Reading a Binder for the Chemotaxis Protein CheW, One Trial at a Time

Target, the chemotaxis protein CheW from Desulfobacterales: MSEIDTVQNKQFFVFRVDSQRFAIKLESVEKVIRAIELINVPESLSFLMGLINMEGRIIPAFDIRKRFNLPSKELDIQDRILISSSSRGTIAVIVDEVEGIVAFSSHKMYSASEIFPNMDQYIEGVWKDGENTAIVYNVDKLFPDFNSKDLDVVLTESKI
Starting design, a 63-residue minibinder: MKLKLKDGFALEIRKNKESGEYQIYLRDKDGILQPFPPVSKSFKEIFKSFIKIYKFFLKKFNK

Predicted starting complex, target first:
Amino acid sequence: MSEIDTVQNKQFFVFRVDSQRFAIKLESVEKVIRAIELINVPESLSFLMGLINMEGRIIPAFDIRKRFNLPSKELDIQDRILISSSSRGTIAVIVDEVEGIVAFSSHKMYSASEIFPNMDQYIEGVWKDGENTAIVYNVDKLFPDFNSKDLDVVLTESKI
Amino acid sequence: MKLKLKDGFALEIRKNKESGEYQIYLRDKDGILQPFPPVSKSFKEIFKSFIKIYKFFLKKFNK
């Protein structure tokens, strides 16, 4: 029985958008794929860049640039698409590049509530280990839900 | 606005000229930014958040 020993590393997936660094929990990442053509969506849908058809799975692709007021950029062949799974469903996030996976000891974690009341609605926390640090975002809270109503709008305005 | 931290880190407030919103960033020794979620068009409001975050980093990271 080793459950008494609770020291553990936390793993985070790190990526870049507009030269800025972002991190999310590795357990939220289903996979990373190369940039592929998106199914067009009406511009009125918040933060939605398009849809991805992954072998019949229709996954909303969100534009982190719009979420953080970064300069717009067209999808580029060198971009990567981060497929993220959560209790709220599967989403895709368009990123400029993937830096990799980092690990921090649980002793180096500072929860979002230690910084601000209610910040846990936006980030999981802040991690530091020597010269390495990560602000870990709560992927479930970064983007709006994409539901059947939104899909109906897309299908009506695109030929899909 | 920029306040230095140990090991080449700094905490910065930047204003997005197009949106008029202020945002807080952590800058590492290589100049790479990591944004904090709070944004505001009010400098007074973002400055309150900036000071709280700065104190947190001074206490926890600036040893």

Every structure and every binding outcome here is computed, not measured at the bench.

1. Trial 1 makes three mutations in the binder: Y25H, S49Q and K60V. Together they are predicted to strengthen binding, so all three carry forward into the working design. Y25, on a strand, packs against the target's Q20, and H25 makes only light contact there. On the helix, S49 rests on the target's F116, while Q49 has no lasting contact. The clearest gain is at position 60, also on the helix: K60 packs on the target's Y110, and V60 packs on both Y110 and K128. A plausible reason is that a small greasy side chain suits the tyrosine's ring and removes a positive charge from beside the target's own lysine. Nearby, the binder's F56 also picks up the target's V126. Still, the three mutations arrive together, so none can claim the credit alone.

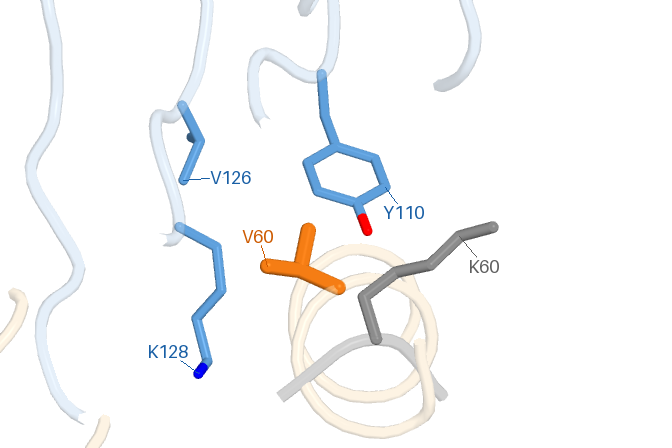
Close-up of K60V, with the old side chain gray, the new one orange, and the target's Y110, V126 and K128 blue. Throughout, dashed lines are the polar contacts of just the one model drawn; a bond that most other predictions lack is treated as absent in the text.

2. Trial 2 tests E21L, L26E and K59L. The set is predicted to weaken binding severely, and the working design stays as it is. In that design, L26 sits on a strand and packs on the target's I135. E21, on the same strand, grazes N69, and K59, on the helix, grazes E114 and I115. With the mutations in place, the model no longer settles on a bound arrangement it trusts, so the new side chains have no contacts worth reading. The likeliest trouble is L26E, which puts a negative charge where a greasy leucine met a greasy isoleucine, though the other two mutations may share the blame.

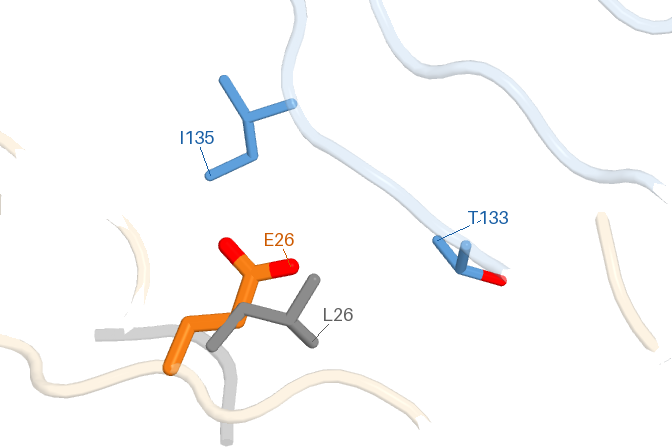
Close-up of L26E, laid onto the earlier design's pose, with the target's T133 and I135.

3. Trial 3 combines E21I, I32V and Q34E, and is predicted to weaken binding. Nothing carries forward. This one is a puzzle, because the contacts look healthy. I21 now packs on the target's N69. V32, on the neighboring strand, still packs on R16 and R21, as I32 does. E34 keeps its hydrogen bond to the backbone of I135 and even adds a salt bridge with the target's R21. Against that, the binder's F36 loses its packing on M119. The contacts don't really account for the result, and the lesson is that an added salt bridge doesn't guarantee a better prediction.

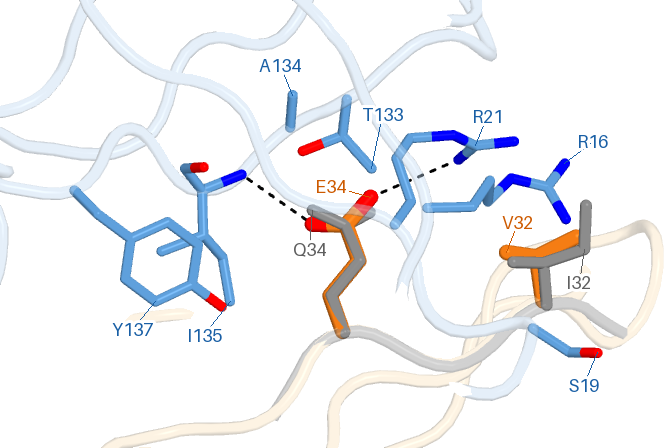
Close-up of Q34E and I32V, with the target's R16, S19, R21, T133, A134, I135 and Y137.

4. Trial 4 brings E21K, I53V and K63N. It is predicted to strengthen binding, and all three mutations join the working design. Yet the contacts hardly move. K21 touches the target's N69 as lightly as E21 does. V53, on the helix, packs on F116 just as I53 does, with a slightly smaller side chain. At the binder's tail, K63 packs on the target's Y110, whereas N63 only brushes it. F36 also loses its packing on M119. Nothing in this list explains the predicted gain, so we accept the set without crediting any one member.

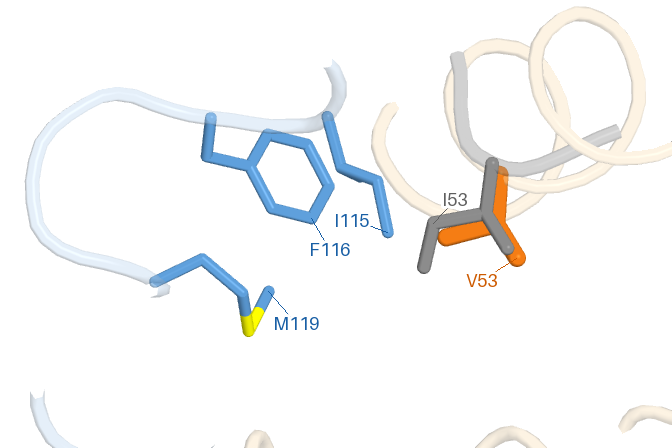
Close-up of I53V, with the target's I115, F116 and M119.

5. Trial 5 mutates Q23R, Q34F and N63Q, and the combination is predicted to weaken binding sharply. The working design is kept. Q23, on a strand, has a side chain that hydrogen-bonds to the backbone of the target's F68. R23 packs on F68 instead, but its positive charge lies close to the target's R67, and that repulsion is a reasonable suspect. Q34 hydrogen-bonds to the backbone of R21 and I135. F34 gives up both bonds, though it packs on R21, T133 and I135. Q63 loses the light touch on Y110. The binder's S19 also drops its hydrogen bond to N69, so the damage may be spread around.

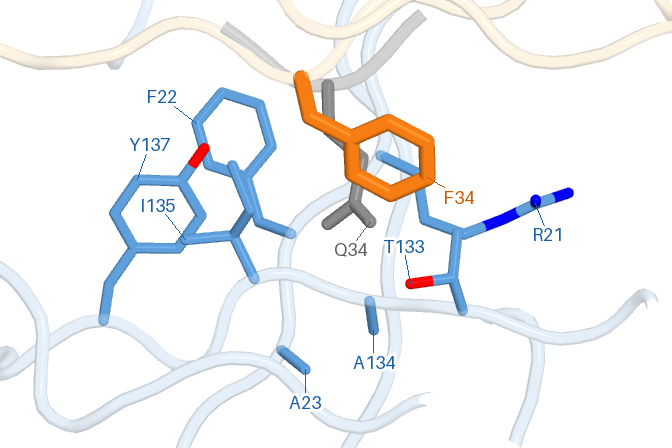
Close-up of Q34F, with the target's R21, F22, A23, T133, A134, I135 and Y137.

6. Trial 6 tries L26V, Q34N and K59N. Binding is predicted to weaken severely, and the working design stands. Before the change, L26 packs on the target's I135, Q34 hydrogen-bonds to the backbone of R21 and I135, and K59 forms a salt bridge with E114. Afterward, the model offers no bound pose it can vouch for. All three replacements are shorter, and N59 also lacks the charge to pair with E114. Lost reach is therefore a fair guess, but the trial can't say at which position it matters most.

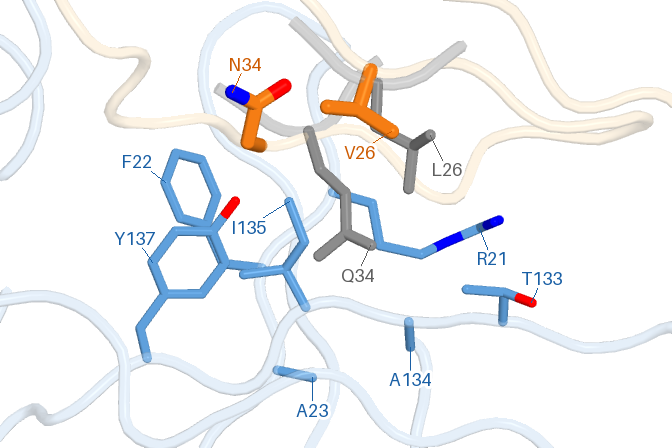
Close-up of Q34N and L26V, laid onto the earlier design's pose, with the target's R21, F22, A23, T133, A134, I135 and Y137.

7. Trial 7 makes four mutations: F9Q, Q23W, P38M and K52S. Predicted binding is essentially unchanged, and none of them is adopted. F9, on a strand, packs on the target's T133. Q9 swaps that for hydrogen bonds to T133 and to the backbone of E131. W23 loses the bond to the backbone of F68 but spreads over F68, N69 and L70. In the loop, M38 packs on F116 and M119, where P38 only grazes M119. S52 still packs on F116. Elsewhere, L26 trades I135 for T133, and Q34 loses its bond to the backbone of R21. New contacts and lost ones may simply offset each other.

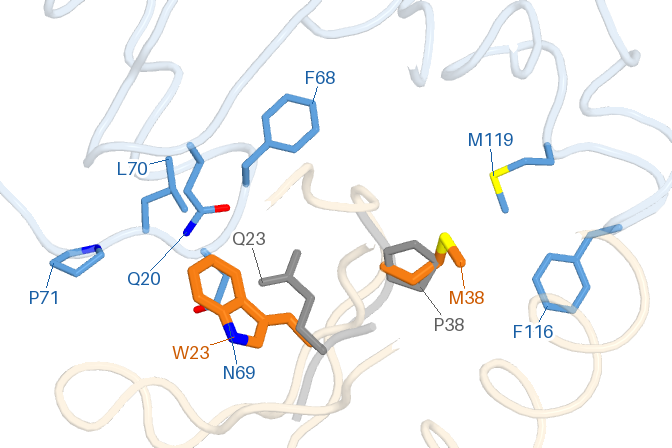
Close-up of Q23W and P38M, with the target's Q20, F68, N69, L70, P71, F116 and M119.

8. Trial 8 introduces F9M, L33T and P35K. The set is predicted to weaken binding sharply, so the working design is unchanged. P35 sits on an edge of the binder that packs against the target's Q20, F22 and F68, while its backbone hydrogen-bonds to Y137. K35 packs on L70 instead, and its backbone bonds to Q20. The whole binder shifts in its pose. T33 barely meets Q20 and loses the backbone pairing with R21, M9 finds no lasting partner, and D7 loses its salt bridge with K128. A charged lysine probably fits poorly beside two phenylalanines, but three mutations changed at once.

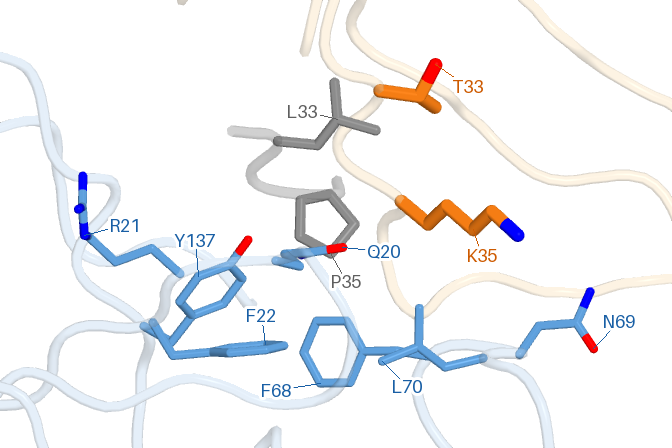
Close-up of P35K and L33T, with the target's Q20, R21, F22, F68, N69, L70 and Y137.

9. Trial 9 tests D7N, K21L, Q34F and N63P. It is predicted to weaken binding sharply, and nothing is kept. D7, in a loop, has a salt bridge with the target's K128 while lying near the like charge of E131. N7 only brushes E131. L21 packs on N69 more fully than K21 does, and P63 lightly touches Y110 and K128. F34 still packs on R21 and I135, but it loses both hydrogen bonds to their backbones. The bulk of the phenylalanine ring may be part of the problem, since Q34F also appears in the sharp loss of trial 5. In both cases, however, it has company.

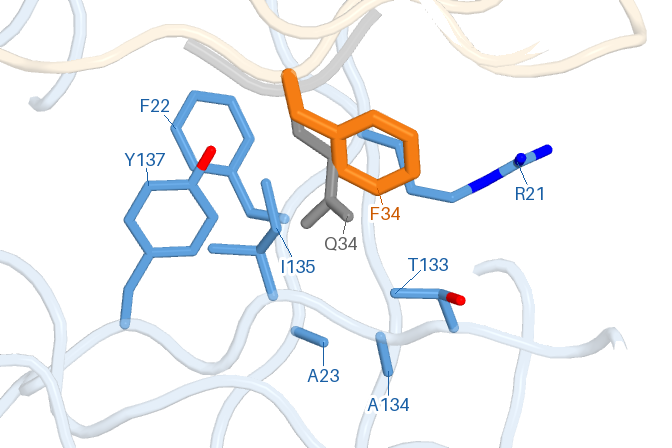
Close-up of Q34F, with the target's R21, F22, A23, T133, A134, I135 and Y137.

10. Trial 10 combines E18R, P35T and V39L, and binding is predicted to weaken sharply. The working design remains. T35 loses the packing on F22 and F68 that P35 provides. It packs on L70 and hydrogen-bonds to Q20 through both side chain and backbone. The pose shifts here too: L39 leaves the target's N69 for M119, and D7 loses its salt bridge with K128. R18 merely grazes N69, as E18 grazes P71. Threonine is more polar than proline, which may suit this greasy patch less well.

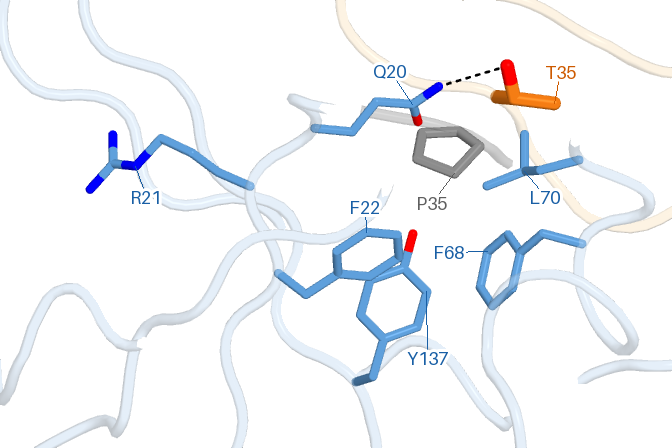
Close-up of P35T, with the target's Q20, R21, F22, F68, L70 and Y137.

11. Trial 11 makes K21R, Q34M and V39L. Binding is predicted to stay about the same, and the working design is retained. R21 of the binder touches the target's N69 as lightly as K21 does, and L39 packs on N69 just as V39 does. M34 loses the hydrogen bonds to the backbone of the target's R21 and I135 but still packs on both residues. A flexible, greasy methionine may make up for the lost bonds. Notice also that V39L appears here without a sharp loss, so it need not be the culprit in trial 10.

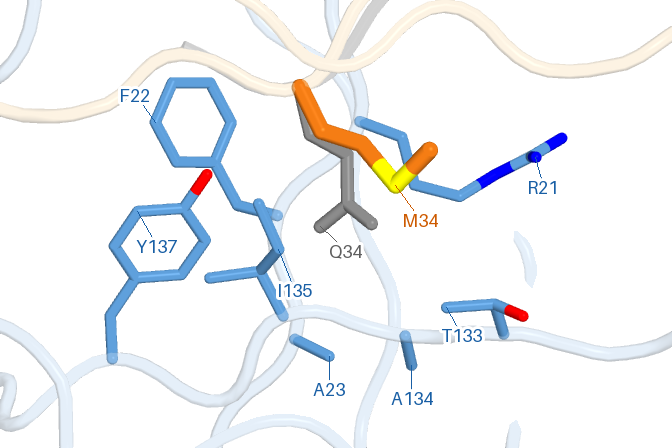
Close-up of Q34M, with the target's R21, F22, A23, T133, A134, I135 and Y137.

12. Trial 12 brings F9Y, S19T, Q23M and V39A. The four are predicted to strengthen binding, and all carry forward. Y9 keeps the packing on the target's T133 and adds a hydrogen bond to its backbone. That makes chemical sense as a contribution: tyrosine keeps the aromatic ring and brings a polar group. T19 preserves the hydrogen bond to N69, and A39 still packs there. M23 trades a bond to the backbone of F68 for packing on F68. Around them, E18 gains a bond to the backbone of S72, and H25 gains one to Q20. The credit belongs to the group.

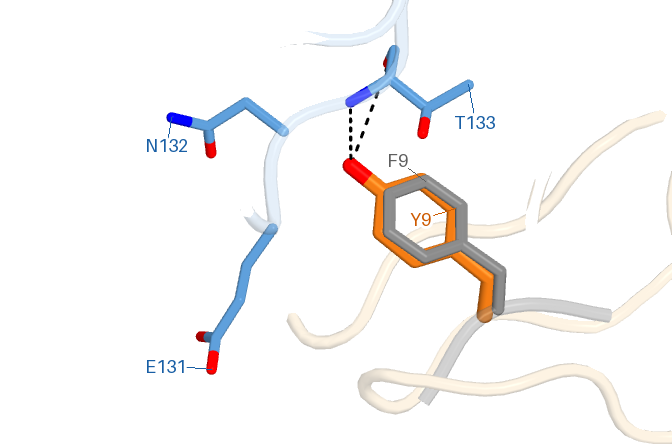
Close-up of F9Y, with the target's E131, N132 and T133.

13. Trial 13 mutates E18D, L26K, A39I and F61M, and is predicted to weaken binding severely. The working design holds. It has E18 bonded to the backbone of the target's S72, L26 packed on I135, A39 on N69, and F61, on the helix, on K128 and T133. After the mutations, the predicted pose is too uncertain to interpret. L26K puts a charge against I135, which is a likely source of trouble but not a proven one.

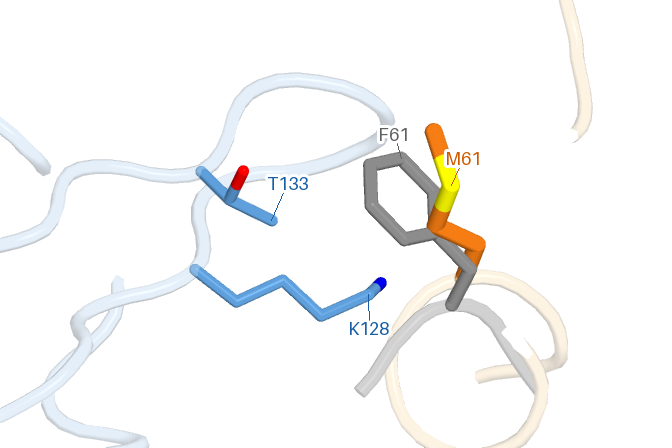
Close-up of F61M, with the target's K128 and T133.

14. Trial 14 tests N16A, I32T and F61M. Predicted binding is about level, and the working design is kept. A16 loses the hydrogen bond that N16 makes to the backbone of the target's N69. T32 gains one to R16 while still packing on R16 and R21. M61 keeps T133 but lets go of K128. The binder's D30 also forms a salt bridge with the target's R21, so new polar contacts may balance the losses. F61M, present in trial 13, is evidently tolerable in this company.

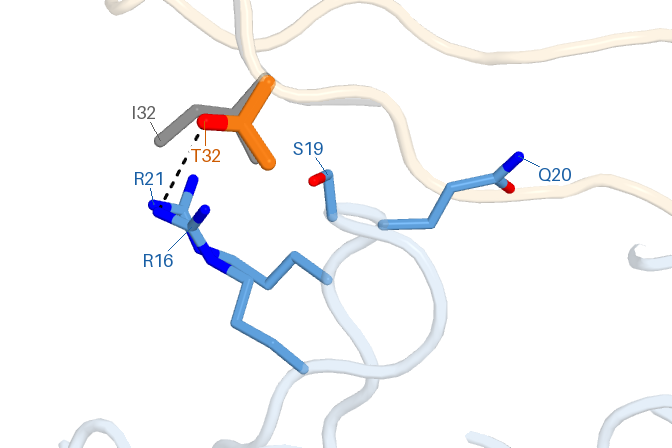
Close-up of I32T, with the target's R16, S19, Q20 and R21.

15. Trial 15 makes Y9I, M23Q and I32L, and is predicted to weaken binding. None is adopted. I9 loses both the packing on the target's T133 and the hydrogen bond to its backbone, plausibly because isoleucine has neither the ring nor the polar group. Q23 restores the bond to the backbone of F68, and L32 packs on R16, S19 and R21. D30 even gains a salt bridge with R21. Those additions don't rescue the prediction.

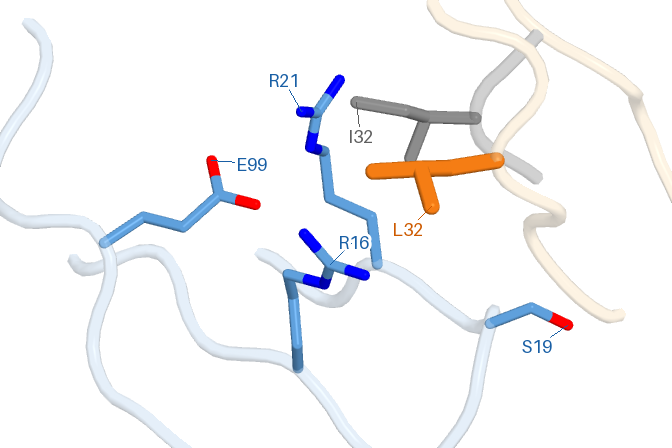
Close-up of I32L, with the target's R16, S19, R21 and E99.

16. Trial 16 combines I32V, P37Q, K52A and F61W. Binding is predicted to weaken sharply, leaving the working design in place. In the loop, P37 packs on the target's F68, Y122 and I123. Q37 loses F68 and only skims M119, Y122 and I123, perhaps because a polar side chain is less at home among these greasy neighbors. A52 is too short to keep K52's packing on F116. V32 and W61 hold the contacts of the residues they replace.

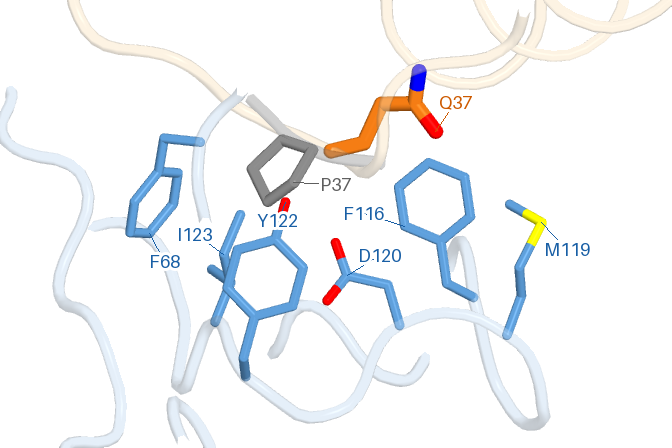
Close-up of P37Q, with the target's F68, F116, M119, D120, Y122 and I123.

17. Trial 17 tries D7E, P35E and P38F, which are predicted to weaken binding sharply. The working design stays. E7 actually gains a salt bridge with the target's K128. F38 moves its packing from Y122 to M119. E35 keeps F68 and the backbone bond to Y137, but loses packing on Q20, F22 and Y137. A negative charge probably suits that greasy patch poorly, though again the mutation isn't tested alone.

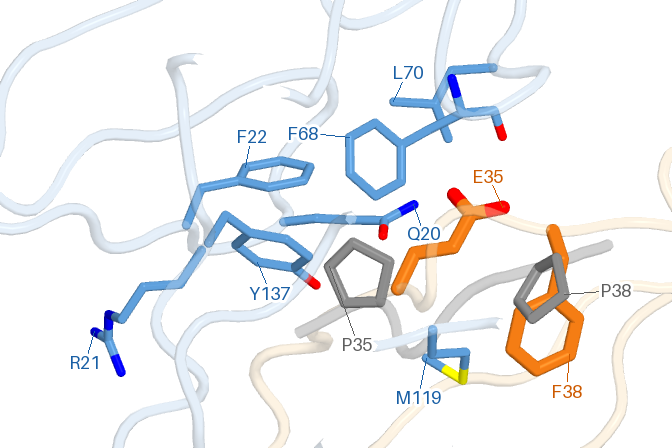
Close-up of P35E and P38F, with the target's Q20, R21, F22, F68, L70, M119 and Y137.

The best design is therefore the one from trial 12, carrying the mutations of trials 1, 4 and 12. It is predicted to bind far more strongly than the starting design.

Final design: MKLKLKDGYALEIRKNKETGKYMIHLRDKDGILQPFPPASKSFKEIFKQFIKVYKFFLKVFNN

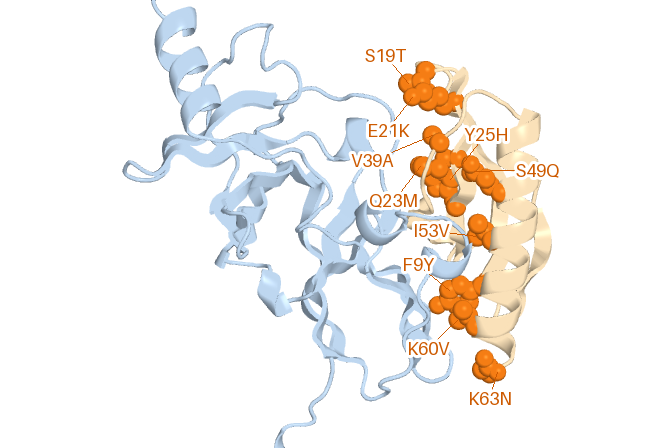
The whole final complex, target pale blue and binder pale orange, with the side chains that differ from the start as orange spheres.

So what does this target want from a binder? The predictions favor a greasy strand edge. Keep leucine at 26, against the target's I135, and proline at 35, against F22 and F68. Every trial that replaces either one is a sharp loss, always with other mutations alongside. Proline at 37 looks worth keeping too, on the evidence of one trial.

At 34, glutamine is the safe choice. Methionine is tolerated in one set, while glutamate, asparagine and phenylalanine appear only in weaker ones. At 9, the best prediction has tyrosine, which both packs and hydrogen-bonds at T133. Glutamine holds level in its set, while methionine and isoleucine sit in losing ones.

Near N69, lysine at 21 and alanine at 39 belong to the best design. On the helix, valines at 53 and 60 and the phenylalanines at 56 and 57 supply greasy contact around Y110, I115, F116 and V126, though those two phenylalanines are never varied.

What to avoid, then? Above all, charge at 26 or 35, and probably arginine at 23, close to the target's R67. And don't count polar contacts as automatic gains: trials 3 and 17 each add a salt bridge and are still predicted to bind less well.